Student: How does a small helical binder grip a site where aromatic and aliphatic side chains sit among acids, bases and amides? It has to cover the greasy parts without leaving polar groups stranded. The target is an SRPBCC domain-containing protein from Betaproteobacteria.

Its sequence is: MTTAPLIVTRSLVSGAPRAALWSVLTEPRHLRQWMQVVPAFPDERPLQAGSLVEWRDVAGQPYLLGRVTRFEPQHRWVMTLHDRSWPRQPEADEVTYGFALSEMADGVRIDFRLGDLAIDPQGQGWHDSYAHSQELERIARLAQALASGPTAQE

The starting 70-residue minibinder is: MSEEEFREEVEEFLEILEEIFEKHPEKRLKYSHHYGMLLYFVKYGDIESYEHLRRSIRRIVEEYREEERR

Folding the sequences together gives this model.
């Protein structure tokens, strides 16, 4: 018996430059400031194709694995997710977490997608929290600050 | 809800989840993402996002308390 999909989609248009948004979306120093749950990063290199991250529990054991399976510099990344608590192996791309940037007349649109979380018996809480999260707003604020801050253009 | 009420409630839930994880280590896999979200919300004062997780947390805690009474 299939259940209803648990997919989050949200968008926000930012006045920040695309390059600043991309830096905020990919660099661990920024990811730690806006992600609702922060994975372990193996180093400080920006996310790239094939990047692996692990979310770890209070005992330090991995419970959720992320793999960047789609990476289009300055445009999009998508990470597939596999939580060890799920009752089965997810199909390829069944559960994704990702962001995309699109040029607009009045800024850059940030698109966020998470799901389908229906595989997770506890997925409703995940879904509801992320559907109302402040992640996009924080991303936009960080990118604006980066573009305006002490690293002013020469 | 007030910022102080929010912090007290979330910190109480974090303590109960930690107790759950110690008594039932297998439940760490089930609820670790929820636990991580609570840490984030209290750290940044994100009451609005917490409101949308709150029911799920209460359900987890109620089920645990019921199990402990049996």
């Amino acid at each position: 018996m299939t259940t209803a999909p648990l997919i989050v989609t949200r968008s926000l248009v930012s006045g920040a430059p695309r390059a600043a948004l991309w830096s905020v979306l990919t660099e661990p120093r920024h990811l730690r400031q806006w992600m609702q749950v922060v994975p372990a990063f193996p180093d400080e290199r920006p996310l790239q194709a094939g990047s692996l991250v692990e979310w770890r529990d209070v005992a330090g054991q991995p419970y959720l694995l992320g793999r960047v399976t789609r990476f289009e510099p300055q445009h999009r990344w998508v990470m597939t997710l596999h939580d060890r608590s799920w009752p089965r192996q997810p199909e390829a791309d069944e559960v994704t977490y990702g962001f995309a940037l699109s040029e607009m007349a009045d800024g850059v649109r940030i698109d966020f997608r998470l799901g389908d979380l229906a595989i997770d018996p506890q997925g409703q809480g995940w879904h509801d929290s992320y559907a109302h999260s402040q992640e996009l707003e924080r991303i936009a604020r960080l990118a604006q600050a980066l573009a305006s801050g002490p690293t002013a253009q020469e | 809800m007030s910022e102080e009420e929010f912090r007290e409630e979330v910190e109480e839930f974090l303590e109960i989840l930690e107790e759950i994880f110690e008594k039932h280590p297998e439940k760490r896999l089930k609820y670790s993402h929820h636990y991580g979200m609570l840490l984030y919300f209290v750290k940044y004062g994100d009451i609005e996002s917490y409101e949308h997780l709150r029911r799920s947390i209460r359900r987890i805690v109620e089920e645990y308390r019921e199990e402990e009474r049996r």

Tutor: The structures and binding outcomes here all come from computation, not measurement. The binder's second helix lies against the target's V37, Y63, W126 and Y130, with target D57 near one end and R138 near the other. Its third helix runs beside the target stretch from G125 to H132. Each round mutates the template, the best design so far, and only an improvement replaces it.

Student: The first round is R28N/H33Y. Is it worth synthesizing for tighter binding?

Tutor: No, it is predicted to bind far worse. Both positions are in helix 2. Binder R28 forms a salt bridge with target D57, which neutral asparagine can only touch. Binder H33 hydrogen bonds to target Y63 and Y130, while the larger tyrosine loses those bonds and its V37 contact, bonding to the Q122 backbone instead. Either mutation could be responsible.

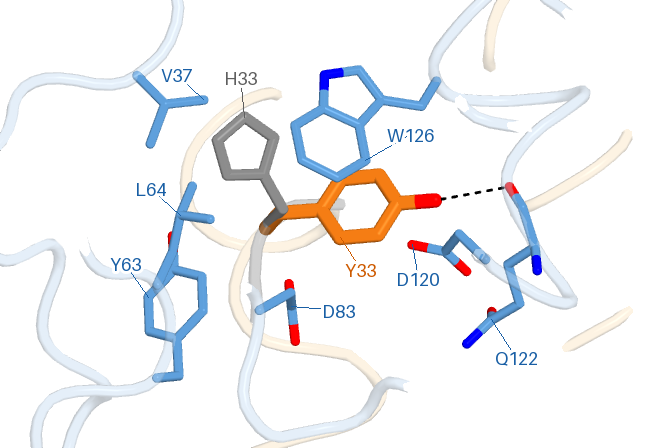
H33Y is shown near target V37, Y63, Q122 and W126, with the old side chain gray, the new one orange and target residues blue. Dashes in these pictures mark polar contacts in a single prediction; the discussion ignores those that don't recur across predictions.

Student: Can L53S be regarded as beneficial?

Tutor: No, it is predicted to be detrimental. In helix 3, leucine rests against target G125, whereas serine only grazes S129. Glycine leaves a helix surface exposed, and a small polar side chain probably covers it poorly. The binder's R28 salt bridge also disappears.

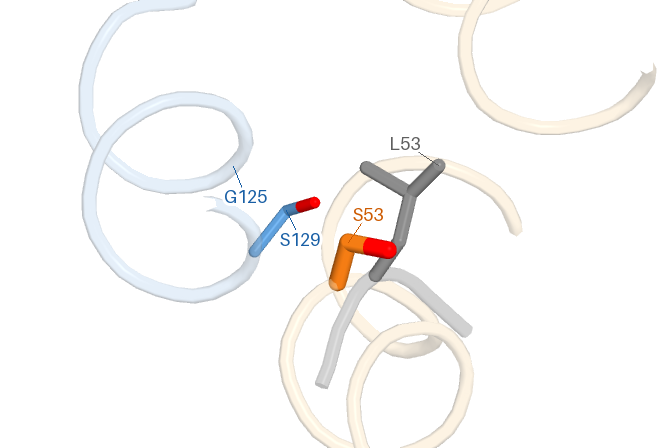
L53S is shown beside target G125 and S129.

Student: Up, down or flat for E9Q/F41L?

Tutor: Flat, by prediction, so the template stays. Position 9, in helix 1, has no lasting target contact either way. In helix 2, F41 leans on target Q36, and leucine just brushes Q36 and S129. That ring appears dispensable.

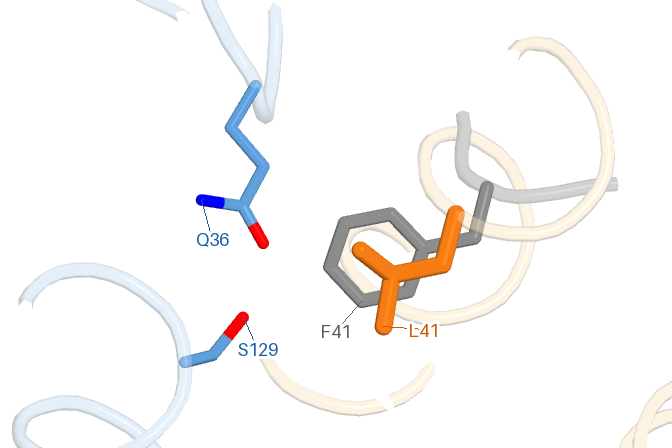
F41L is shown with target Q36 and S129.

Student: How does F41N/H52S stack up against the template?

Tutor: Roughly level in the model, and it is not kept. Asparagine 41 makes no persistent contact. In helix 3, H52 touches target D128 and hydrogen bonds to H132, while serine retains only D128. New contacts elsewhere, including binder Y44 against target R138, may offset the losses.

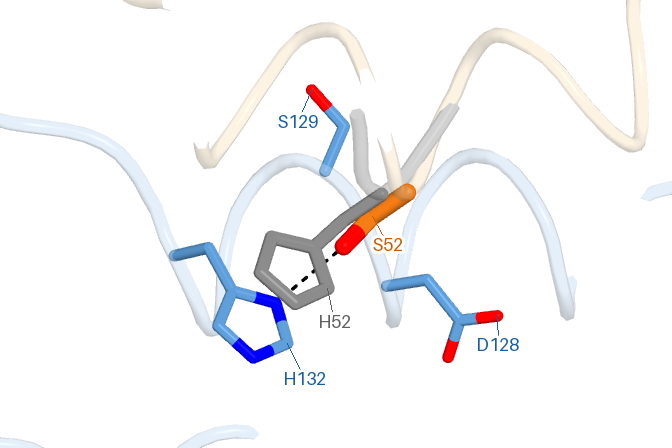
H52S is shown with target D128, S129 and H132.

Student: Following R28P, how does the binder compare?

Tutor: It is expected to bind worse. Proline gives up the salt bridge to target D57 and the contact with A59. It also lacks a backbone NH and may disturb the start of helix 2, so charge need not be the whole explanation.

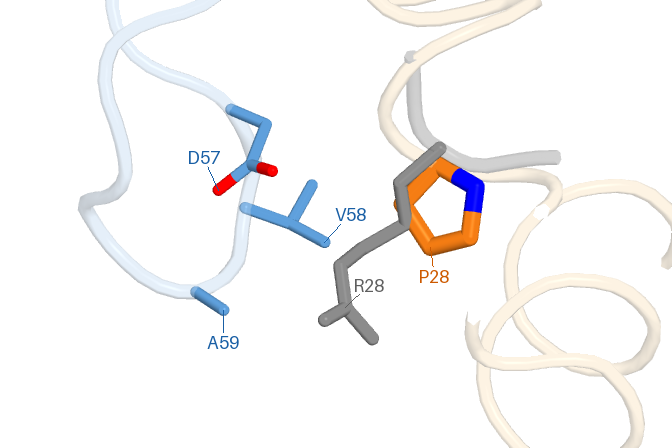
R28P is shown near target D57, V58 and A59.

Student: Would L29I/D46E be worth making?

Tutor: Likely yes: it is predicted to bind better and becomes the template. Isoleucine 29, in helix 2, keeps leucine's contacts with target Y63 and S85 and adds R84. In the loop after that helix, glutamate 46 preserves the salt bridge to target R138 and, being one carbon longer, also reaches Q134. Both are plausible gains, but the credit can't be divided.

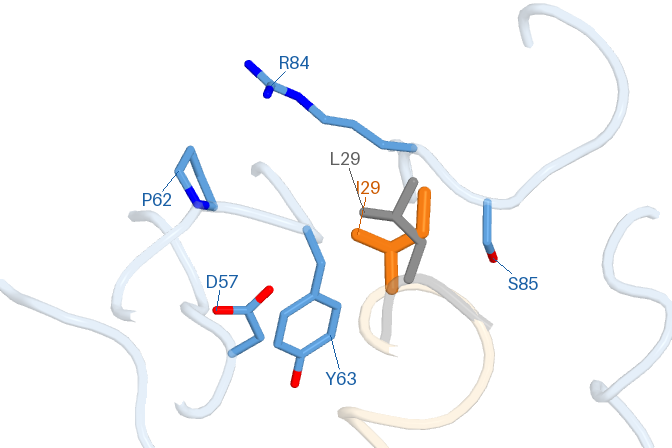
L29I is shown with target Y63, R84 and S85.

Student: Does F21M/M37F help engagement?

Tutor: No, it looks inconsequential in the prediction and is dropped. Methionine 21, in helix 1, sits more closely against target V58. Binder M37, midway along helix 2, touches target V37, W126, S129 and Y130; phenylalanine trades S129 for Q36. The patch seems to accept either hydrophobe, though binder H33 loses its bond to Y130.

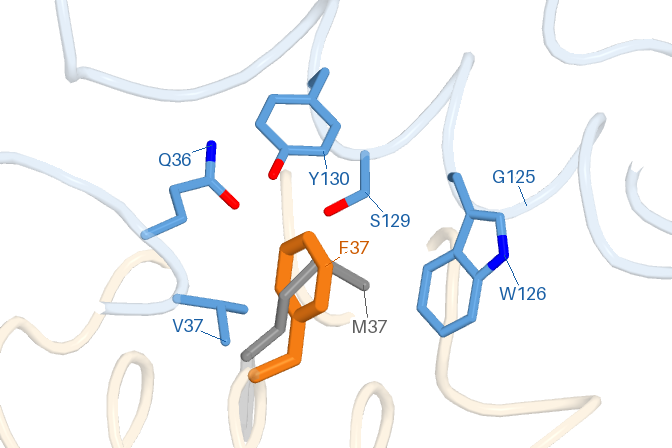
M37F is shown among target Q36, V37, W126, S129 and Y130.

Student: Which way does Y31R move binding: up, down or flat?

Tutor: Far down, as predicted. Tyrosine 31, in helix 2, lies against target Q122, but with arginine the model finds no reliable placement for the binder. That modest contact doesn't explain so large a drop. Perhaps the ring supports the binder's own fold.

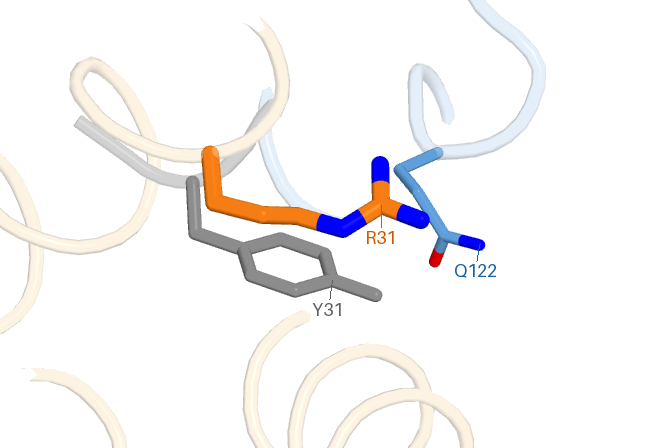
Y31R is shown with target Q122.

Student: Where does S49A stand against the template?

Tutor: Ahead of it in predicted binding, so it is the new template. Serine 49, in helix 3, by now only skims target S129 and H132 through Q134. With alanine, the binder backbone hydrogen bonds to S129. Alanine favors helices and has no hydroxyl to satisfy, which may let this helix seat better. Binder H34 also shifts from target Q122 to W126.

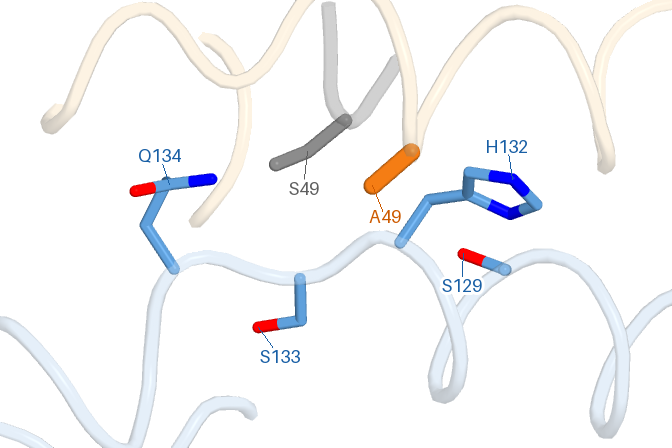
S49A is shown with target S129, H132, S133 and Q134.

Student: And how does the binder compare after H34Y/S56N?

Tutor: It is expected to bind better, and both mutations carry forward. In helix 2, tyrosine 34 keeps histidine's contact with target W126 and adds a hydrogen bond to it. In helix 3, serine 56 hardly reaches target Q122, while the longer asparagine bonds to its backbone. Binder R59 and E48 also gain bonds to target Q122 and H132, respectively. The benefit belongs to the pair.

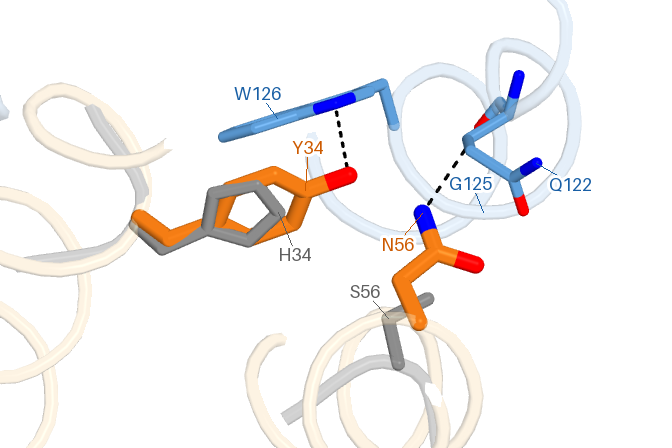
H34Y and S56N are shown near target Q122, G125 and W126.

Student: Is M37V worth synthesizing?

Tutor: Probably not; predicted binding is about unchanged, and methionine stays. The shorter valine holds on to target Q36 and W126 but no longer reaches the target's V37 or Y130. Filling this patch completely seems unnecessary, although new contacts from binder Y40 may compensate.

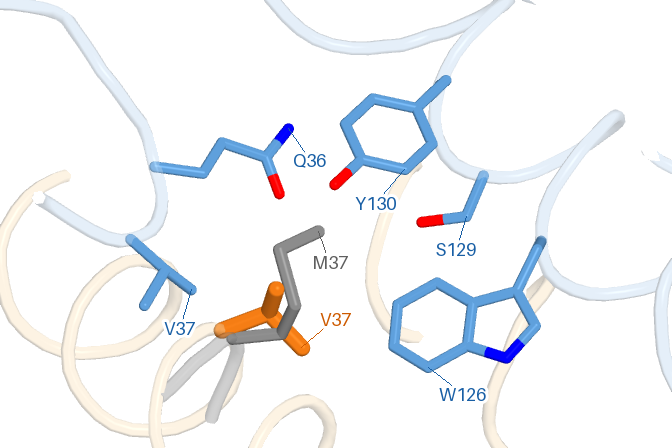
M37V is shown with target Q36, V37, W126 and Y130.

Student: Can G36A/F41Y be called beneficial?

Tutor: No, it is predicted to be strongly detrimental. Both helix 2 residues gain contact: alanine 36 presses on target V37, and tyrosine 41 meets S129 and hydrogen bonds to Q36. Yet binder H33 loses its bond to target Y130, and Y34 its bond to W126. Added bulk where glycine allowed a close approach may displace the helix, but the tyrosine could also be responsible.

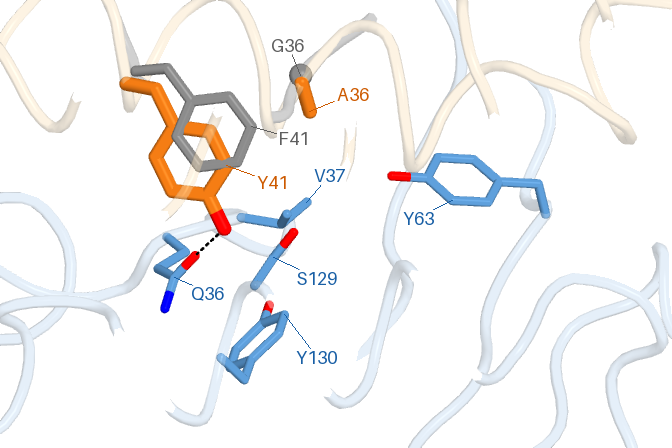
G36A and F41Y are shown near target Q36, V37, S129 and Y130.

Student: Up, down or flat with E46F/L53E?

Tutor: Sharply down in the prediction, with no dependable bound arrangement to inspect. Phenylalanine cannot reproduce glutamate 46's salt bridge to target R138 or its bond to the Q134 backbone. Glutamate 53 puts a charge where leucine now covers target W126 and S129. Either could be costly.

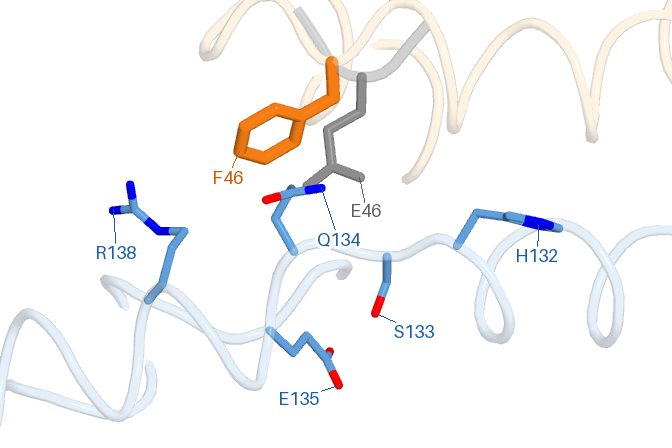
E46F is shown near target H132, Q134 and R138.

Student: How does Y34H/E46D stack up?

Tutor: Behind the template in predicted binding. Both mutations restore starting residues. Histidine 34 still touches target W126 but bonds to Q122 instead. Aspartate 46 loses the links to target R138 and the Q134 backbone. Aspartate does reach R138 in the starting design, so its shorter length may matter only as the binder now sits.

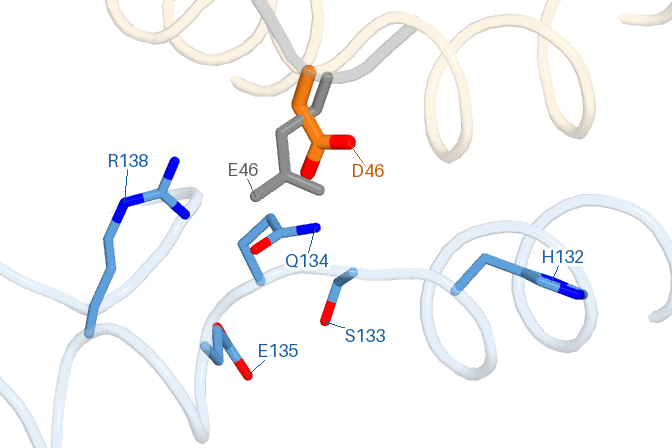
E46D is shown with target H132, S133, Q134 and R138.

Student: Following K30Y/Y40R, how does binding compare?

Tutor: It is modelled as worse. Tyrosine 30, in helix 2, gains closer contact with target S85. Further along, Y40 lies against target Q36 and hydrogen bonds to R138. Arginine there bonds to the target backbone at R32, Q33 and M35, but brings positive charge close to R138. Repulsion may contribute, and the binder's bonds to W126 and Q122 vanish too.

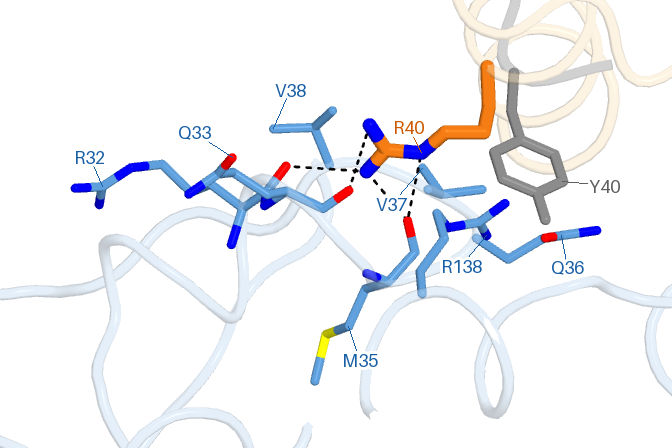
Y40R is shown with target R32, Q33, M35, Q36 and R138.

Student: Would you synthesize I29R/Y34I for tighter binding?

Tutor: No, it is predicted to bind worse. Arginine 29 loses contact with target Y63 and sits near the like-charged R84. Isoleucine 34 still touches target W126 but cannot hydrogen bond to it. Binder N56 and R59 release Q122 as well. Neither mutation can be singled out.

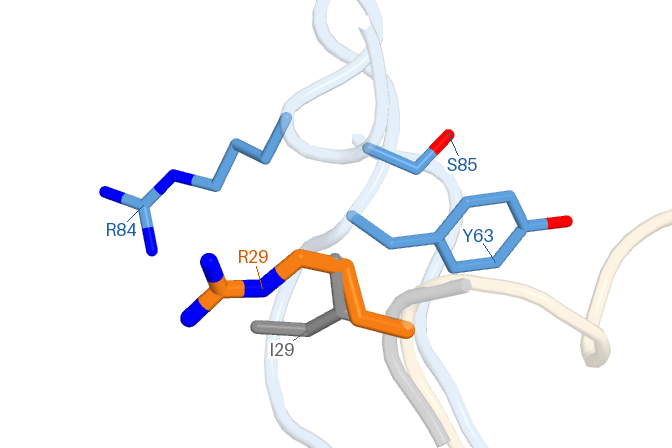
I29R is shown with target Y63, R84 and S85.

Student: Is F21Y/L53M beneficial?

Tutor: No, the prediction is that it hurts. Tyrosine 21 loosens phenylalanine's contact with target V58, perhaps because its hydroxyl suits that nonpolar spot poorly. Methionine 53 touches target W126 and S129 just as leucine does. These small differences don't clearly explain the loss.

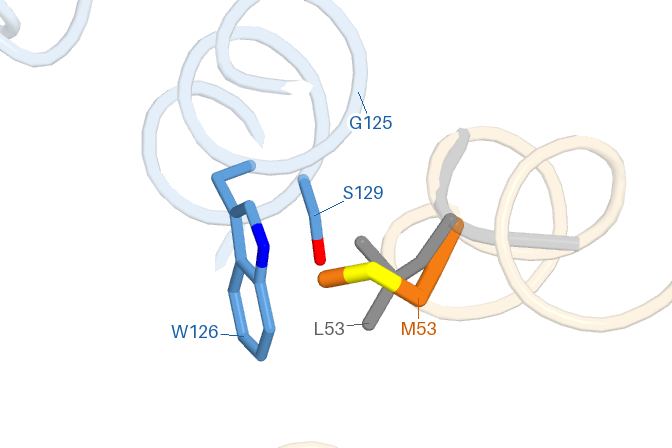
L53M is shown with target G125, W126 and S129.

Student: Which design is best overall?

Tutor: The one carrying L29I/H34Y/D46E/S49A/S56N. It is predicted to bind far better than the start, with a confidently modelled interface.

Its sequence is: MSEEEFREEVEEFLEILEEIFEKHPEKRIKYSHYYGMLLYFVKYGEIEAYEHLRRNIRRIVEEYREEERR

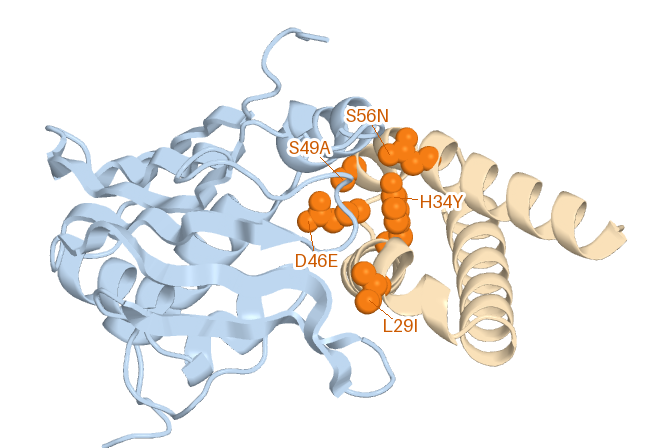
The final complex has the target in pale blue, the binder in pale orange and side chains that differ from the start as orange spheres.

Student: So what does this target want from a binder?

Tutor: The predictions favor a close-fitting helix 2 with polar groups that find partners: binder H33 bonding to target Y63 and Y130, Y34 to W126, and Y40 to R138. Isoleucine suits position 29 against target Y63 and R84, and position 37 accepts hydrophobes of several sizes. In the loop, they favor glutamate 46 facing target R138. In helix 3, they favor alanine 49 near target S129, leucine 53 over W126, and asparagine 56 at the Q122 backbone. They also support keeping binder R28 and Y31, while position 52 looks more forgiving.

They argue against proline at 28, arginine at 31 and serine at 53. With less certainty, because those mutations come in pairs, they discourage positive charge beside target R84 or R138, an acid at 53, a ring in place of the acid at 46, and added bulk at binder positions 33, 36 and 41.